The target is the tail fiber assembly protein of Pseudomonas rustica.

Target sequence: APSVTPESQFQVRTELRAAALAAIAPLQYAVDLGIAEEAEAALLNEWKKYVVDLSRIDKKPGWPTEVIWPAIPA

Starting nanobody (VHH), numbered sequentially along the chain: QVQLQESGGGLVQAGGSLRLSCAASGNILLALAMGWYRQAPGKEREFVASINLNGITNYADSVKGRFTISRDNAKNTVYLQMNSLKPEDTAVYYCAVSRTNDITEESDVDYWGQGTQVTVSS

Backbone model:
């Protein structure tokens, strides 16, 4: 099993951020084009907050061995 | 939206081994917590094992030392290696996935698999 190191946790963050950015793109396009449903706009805001939370994860208690990852928006 | 694909169940004699797999796909590319629950006929569904992104595992007392949970984050897949199987392990085993860090309570589970039957004969 892989050991928990700052490097491995940054890799996890990278993967989570990539998935988040992929989810954000179509939602942002829908908002920009004025065709977003209310639920889509709300979900977009949750994903943006998620990315912000990820960007700060290495500053929170528990880093790097007991990280509490932000919940994945859905 | 999220699909869970379970495999590995079947019939095995007491003392034998099975390995369950569950792959998560759809809109969740990396589940934070993954694990297994089981339900024997006429009984409530019970927690079996969990593993989170930090690699922290939890096991029900009844399976400690015999079952090992692991995950492959690249495949978003959780495995349950079941050794030294006993007839009381007979149950439908359900994959459980959460968008949060914990699934040791059923209320924390966001997505359930359809279940795979494990039958242990004496």
């Amino acid at each position: 099993a892989p050991s928990v190191t700052p490097e491995s946790q940054f890799q996890v963050r990278t993967e989570l951020r990539a998935a988040a950015l992929a989810a954000i793109a179509p939602l942002q396009y829908a908002v920009d084009l004025g065709i977003a449903e209310e639920a889509e706009a709300a979900l977009l805001n949750e994903w943006k907050k998620y990315v912000v939370d990820l960007s700060r994860i290495d500053k929170k208690p528990g880093w790097p061995t007991e990280v509490i990852w932000p919940a994945i928006p859905a | 939206q999220v699909q869970l694909q379970e495999s590995g169940g079947g019939l095995v004699q007491a003392g034998g081994s099975l390995r369950l797999s569950c792959a998560a796909s759809g809109n969740i590319l990396l589940a934070l917590a993954m694990g297994w629950y089981r339900q024997a006929p006429g009984k409530e569904r019970e927690f079996v094992a969990s593993i989170n992104l930090n690699g922290i595992t939890n096991y029900a007392d009844s399976v400690k030392g015999r079952f090992t949970i692991s995950r492959d984050n690249a495949k978003n897949t959780v495995y349950l290696q079941m050794n030294s199987l006993k007839p009381e392990d007979t149950a439908v085993y359900y994959c459980a996935v959460s968008r949060t860090n914990d699934i040791t309570e059923e209320s924390d589970v966001d997505y359930w698999g359809q279940g795979t039957q494990v039958t242990v004969s004496s």

Plausible as they may be, all structures and binding effects described here are computed predictions, not measurements.

The first variant changes the nanobody from L to Y at position 29, A to M at 31, I to R at 56 and N to Q at 101, and its predicted affinity is higher than that of the starting design. The start cannot be placed reliably on the target, whereas this variant can. In CDR1, Y29 lies against helical target residues E15 and L16, while M31 makes no lasting contact. R56 in CDR2 forms a salt bridge with target E66. Q101 in CDR3 hydrogen bonds to the backbone of target loop residues V67 and W69 and rests on W69. No substitution can be credited alone, and all four pass into the reference, the best design so far.

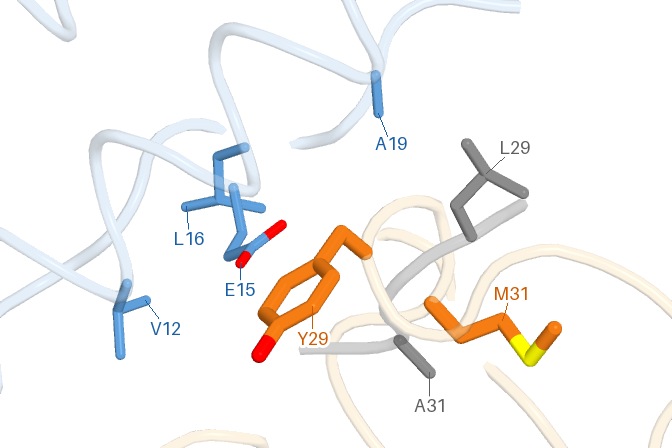
L to Y at position 29 and A to M at 31 near target V12, E15, L16 and A19, with old side chains gray, new ones orange and target residues blue. In every panel, a dashed line is a polar contact in that particular model; only those that persist from model to model count as bonds in the text.

Binding is examined for L to A at position 32, L to N at 53, R to K at 56 and R to L at 99, and the computed result is a large loss relative to the reference. No dependable binding mode emerges. In the reference, binder L32 sits against target W69 and I72, and L53 against target V12 and L16. Binder R99 hydrogen bonds to the target I72 backbone, partly through its own main chain, and contacts I72 and A74. Shrinking one leucine and making the other polar probably weakens hydrophobic packing, though either arginine replacement may contribute.

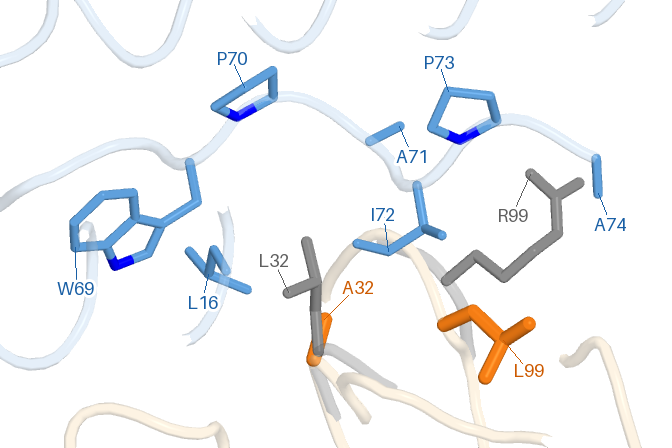
R to L at position 99 and L to A at 32, overlaid on the reference pose beside target L16 and W69 to A74.

The sequence containing L to D at position 53 and N to Y at 54 is predicted to bind far more loosely than the reference, and its placement is uncertain. Aspartate would bring a charge against nonpolar target V12 and L16. Tyrosine is much bulkier than binder N54, which hydrogen bonds to target W69 and the V67 backbone. Either could explain the loss.

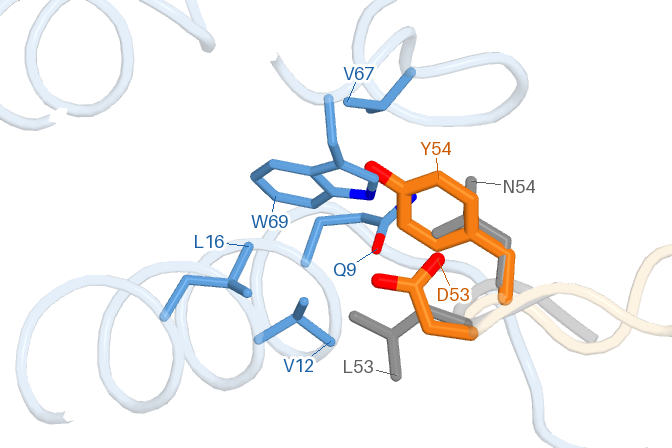
N to Y at position 54 and L to D at 53, overlaid on the reference pose beside target Q9, V12, L16, V67 and W69.

With N to E at position 54 and Q to W at 101, predicted affinity is much lower than that of the reference. The complex is not modelled with confidence. Both original amides hydrogen bond to the target around V67 and W69. Glutamate cannot donate a hydrogen bond, and tryptophan is unlikely to reproduce glutamine's geometry, so the pair plausibly disrupts recognition of this loop.

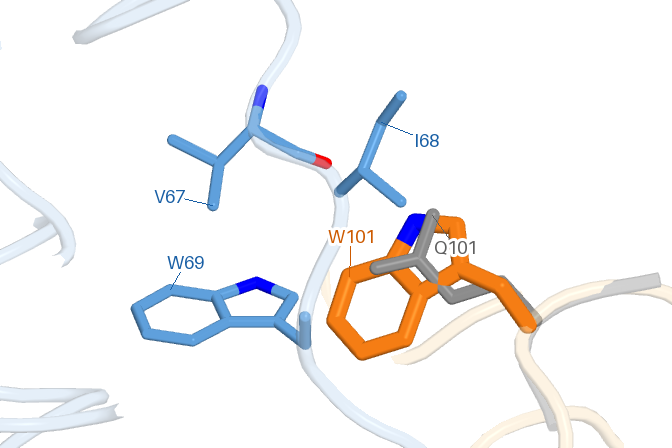
Q to W at position 101, overlaid on the reference pose beside target V67, I68 and W69.

For Y to F at position 29, L to I at 32, R to L at 56 and T to I at 100, the computed result is a steep loss in binding relative to the reference. No convincing pose is found. Leucine at 56 cannot keep the salt bridge to target E66, and isoleucine at 32 presents a different shape to target W69 and I72. Binder Y29 loses only its hydroxyl, and T100 merely grazes target A71, but their contributions cannot be separated.

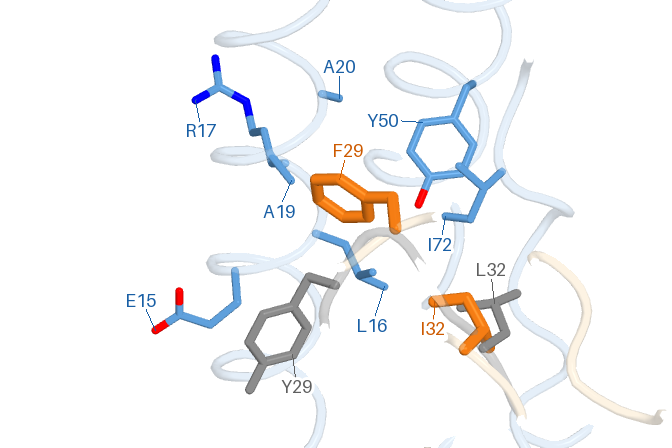
Y to F at position 29 and L to I at 32, overlaid on the reference pose near target E15, L16, A19 and I72.

The sequence containing Y to N at position 29, L to H at 32, N to T at 54 and R to P at 99 is expected to bind much more weakly than the reference. It has no settled position on the target. Polar residues replace two packing side chains in CDR1, threonine may not reach the partners of binder N54, and proline lacks the backbone NH that pairing with target I72 may require.

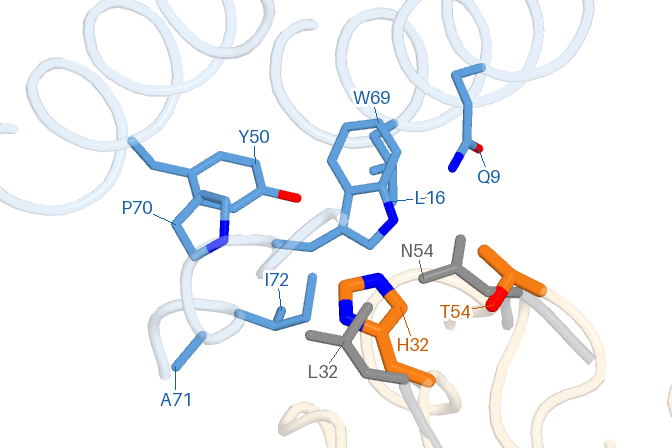
N to T at position 54 and L to H at 32, overlaid on the reference pose near target Q9, L16, W69 and I72.

With L to W at position 32 alone, predicted affinity is far below that of the reference. This single substitution leaves the complex without a reliable pose. Tryptophan is hydrophobic too, so the space that leucine fills against target W69 and I72 appears to be selective for size and shape.

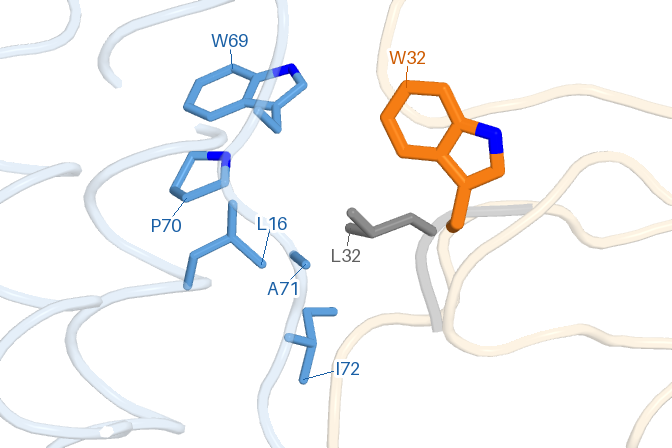
L to W at position 32, shown with target L16, W69, P70, A71 and I72.

Binding is examined for Y to N at position 29 with L to F at 30, and the computed result is a loss relative to the reference. The docking becomes uncertain. Asparagine offers less surface than tyrosine to target E15 and L16, while phenylalanine may fit poorly where binder L30 meets target A19 and W47.

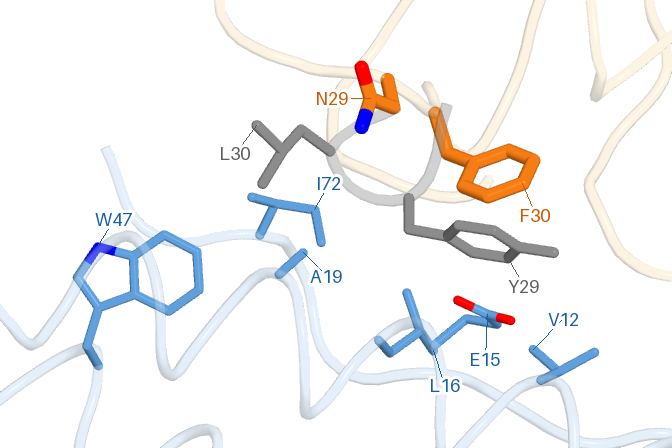
L to F at position 30 and Y to N at 29, overlaid on the reference pose near target E15, L16, A19 and W47.

The sequence containing L to I at position 53 and D to W at 102 is predicted to bind more tightly than the reference. Binder L53 contacts target V12 and L16, whereas I53 contacts V12 and W69, linking the helix to the loop. Binder R56 gains a hydrogen bond to the target T65 backbone. Neither residue at 102 makes steady contact, so any effect there is unexplained by the interface.

Both substitutions are carried forward. In this new reference, binder L30 lies against target E15 and L16, L32 also reaches L16, and Y29 only brushes A19.

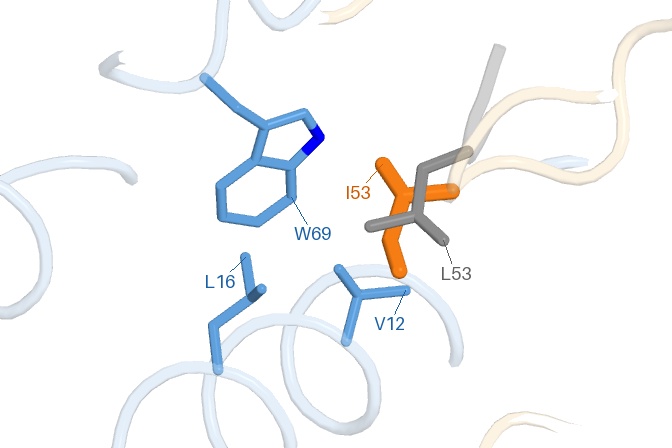
L to I at position 53, shown with target V12, L16 and W69.

With I to V at position 28, Y to S at 29, I to L at 53 and Y to W at 111, predicted affinity is much lower than that of the reference. Binder V28 loses the contact that I28 makes with target A22, S29 only skims target E15, and W111 loses a marginal contact with target A74. Binder L53 still meets target V12 and W69. Binder N54 regains its hydrogen bond to the target V67 backbone and Q101 adds contact with I68, but R56 lets go of T65. Reduced packing by CDR1 may contribute to the decline.

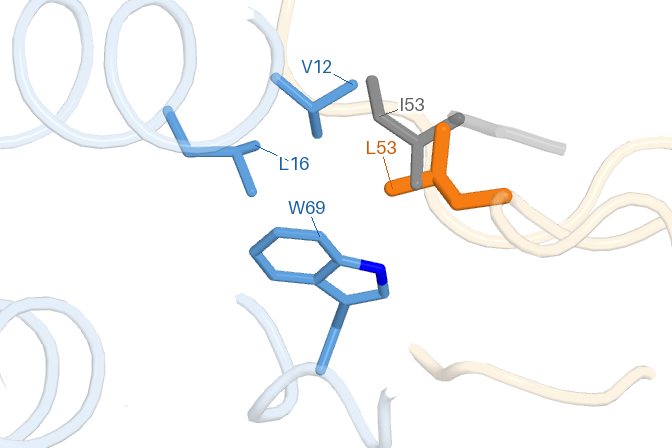
I to L at position 53, shown with target V12, L16 and W69.

For I to V at position 28, L to I at 30, I to V at 53 and R to E at 99, the computed result is a large loss in binding relative to the reference. The binder cannot be confidently placed. The aliphatic substitutions trim or reshape side chains facing target A22, E15, L16, V12 and W69. Glutamate reverses the charge at 99 and cannot donate side-chain hydrogen bonds to the target I72 backbone. These effects may add up.

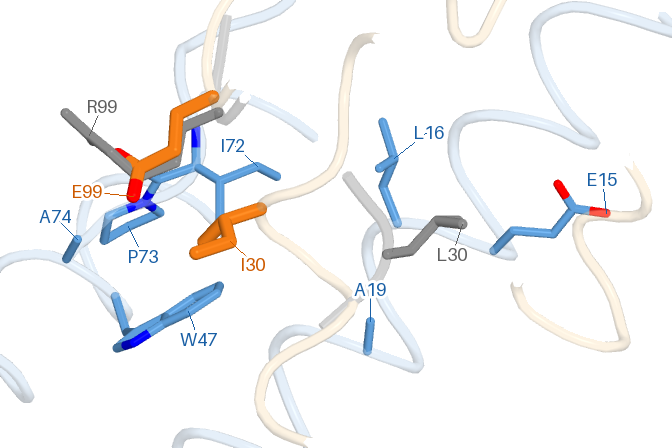
R to E at position 99 and L to I at 30, overlaid on the reference pose near target E15, L16, I72 and A74.

The sequence containing only L to M at position 32 is predicted to bind far more loosely than the reference. Leucine touches target L16, W69 and I72, but methionine keeps only W69, and the pose shifts. Binder I28 moves onto target E15 and L16, and Y29 onto A19, while R56 and R99 lose their hydrogen bonds to target T65 and I72. The branched leucine side chain seems to hold the binder in register with the target loop.

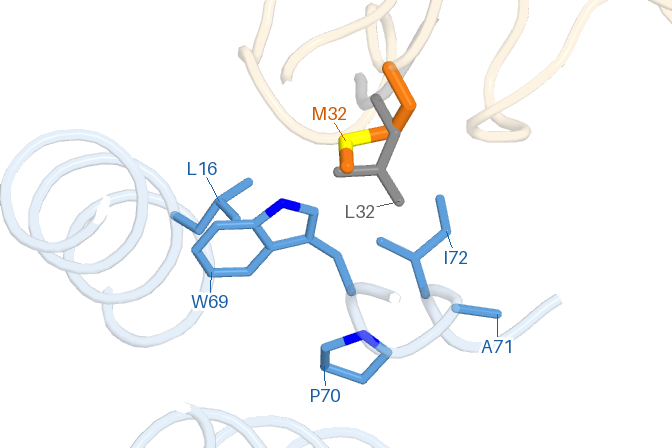
L to M at position 32, shown with target L16, W69, P70, A71 and I72.

With I to Q at position 53 alone, predicted affinity falls far below that of the reference. No trustworthy pose remains. A polar amide is probably a poor substitute for isoleucine against the largely nonpolar surface of target V12 and W69.

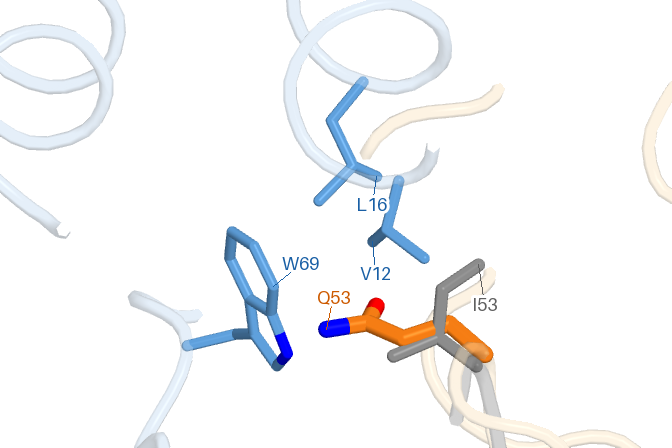
I to Q at position 53, overlaid on the reference pose beside target V12, L16 and W69.

Binding is examined for I to L at position 53 by itself, and the computed result is a loss relative to the reference. Leucine keeps target V12 and W69 and adds L16, and binder N54 recovers its hydrogen bond to the target V67 backbone, so the contacts do not explain the loss. Because W102 is retained, this comparison isolates a predicted preference for isoleucine over leucine.

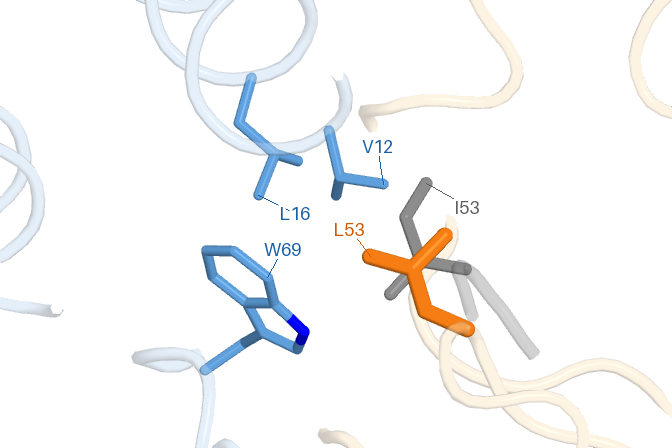
I to L at position 53, shown with target V12, L16 and W69.

The sequence containing L to N at position 30, L to D at 32, R to Q at 99 and Y to T at 111 is expected to bind much more weakly than the reference. Its orientation on the target is unresolved. Burying an amide and a carboxylate where the leucines cover target L16, W69 and I72 is likely to be costly. Glutamine also shortens the reach of binder position 99 toward target I72 and A74, while Y111 has little contact to lose.

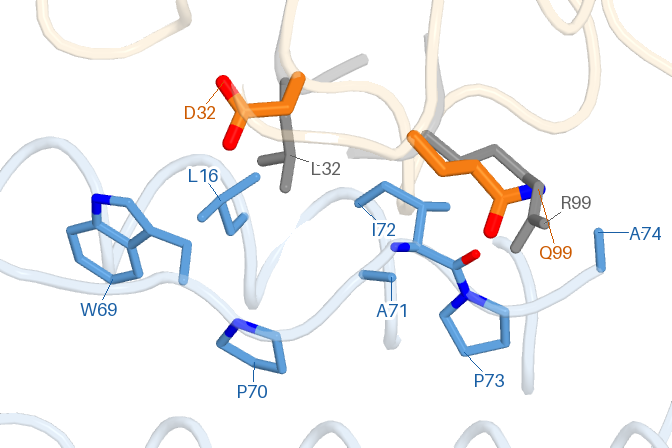
R to Q at position 99 and L to D at 32, overlaid on the reference pose beside target L16 and W69 to A74.

With I to P at position 28 alone, predicted affinity is higher than that of the reference. Isoleucine touches target A22, whereas proline settles against target W47 and I72, and binder Y29 now rests fully on target A19. The proline ring may suit these larger hydrophobic partners and may also restrain CDR1 in a favorable conformation. This variant becomes the reference.

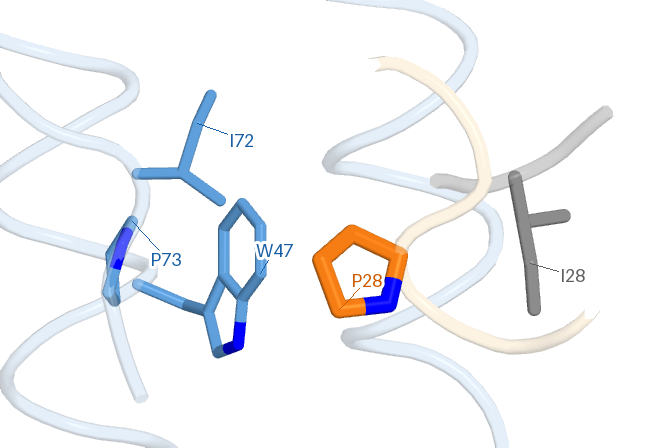
I to P at position 28, with the previous binder overlaid on the new pose beside target W47, I72 and P73.

For L to Q at position 32 with R to Q at 56, the computed result is a large loss in binding relative to the reference. The model gives no assured pose. Glutamine at 32 puts a polar group at the site formed by target L16, W69 and I72. At 56, it cannot form the salt bridge with target E66 and may not reach the T65 backbone. Their separate effects are unknown.

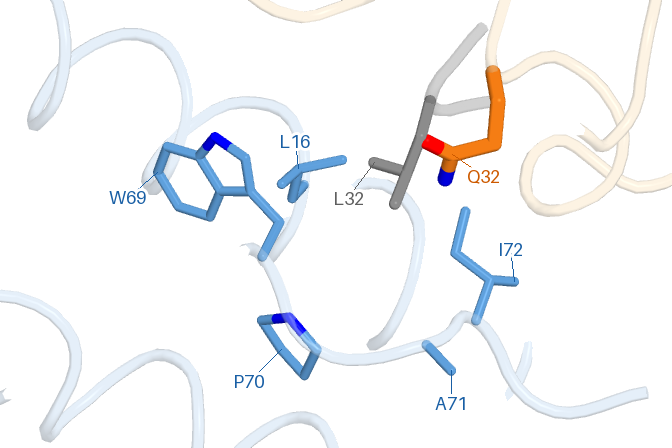
L to Q at position 32, shown with target L16, W69, P70, A71 and I72.

The best design overall is the variant that introduces P28. It also carries Y29, M31, I53, R56, Q101 and W102, has a confidently modelled interface, and is predicted to bind far better than the start.

Final sequence: QVQLQESGGGLVQAGGSLRLSCAASGNPYLMLAMGWYRQAPGKEREFVASININGRTNYADSVKGRFTISRDNAKNTVYLQMNSLKPEDTAVYYCAVSRTQWITEESDVDYWGQGTQVTVSS

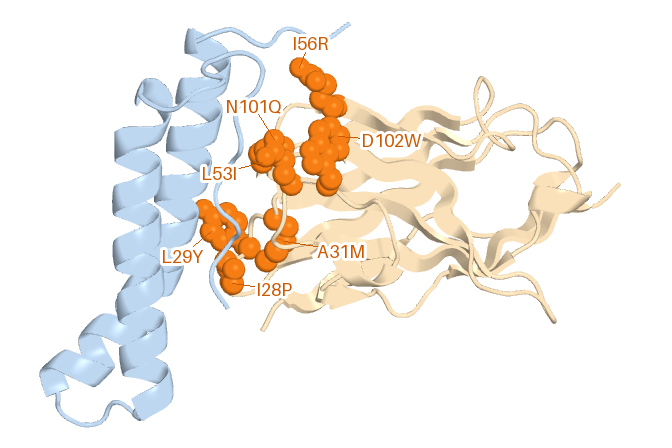
The whole final complex, with the target pale blue, the binder pale orange and side chains that differ from the start as orange spheres.

For this target, the predictions favor closely fitted hydrophobic side chains between the helix bearing V12 and L16 and the loop bearing W69 and I72. Single substitutions support leucine at binder position 32, isoleucine at 53 and proline at 28, the last against target W47 and I72. Binder N27, Y29 and L30 extend the contact along target A23, A19, L16 and E15, and framework N73 hydrogen bonds to E15.

Around this core, the models favor hydrogen-bond donors: binder R56 for target E66 and the T65 backbone, N54 for Q9 and W69, Q101 for the V67 and W69 backbone, and R99 for the I72 backbone. These positions are varied only in combination, so their individual importance is less certain. Binder M31 and W102 have no demonstrated contact role.

The predictions argue against polar or charged residues in the hydrophobic core, against giving up the surrounding arginines and amides, and against assuming that similar hydrophobic residues are interchangeable. Even methionine at binder position 32 or leucine at 53 lowers predicted affinity.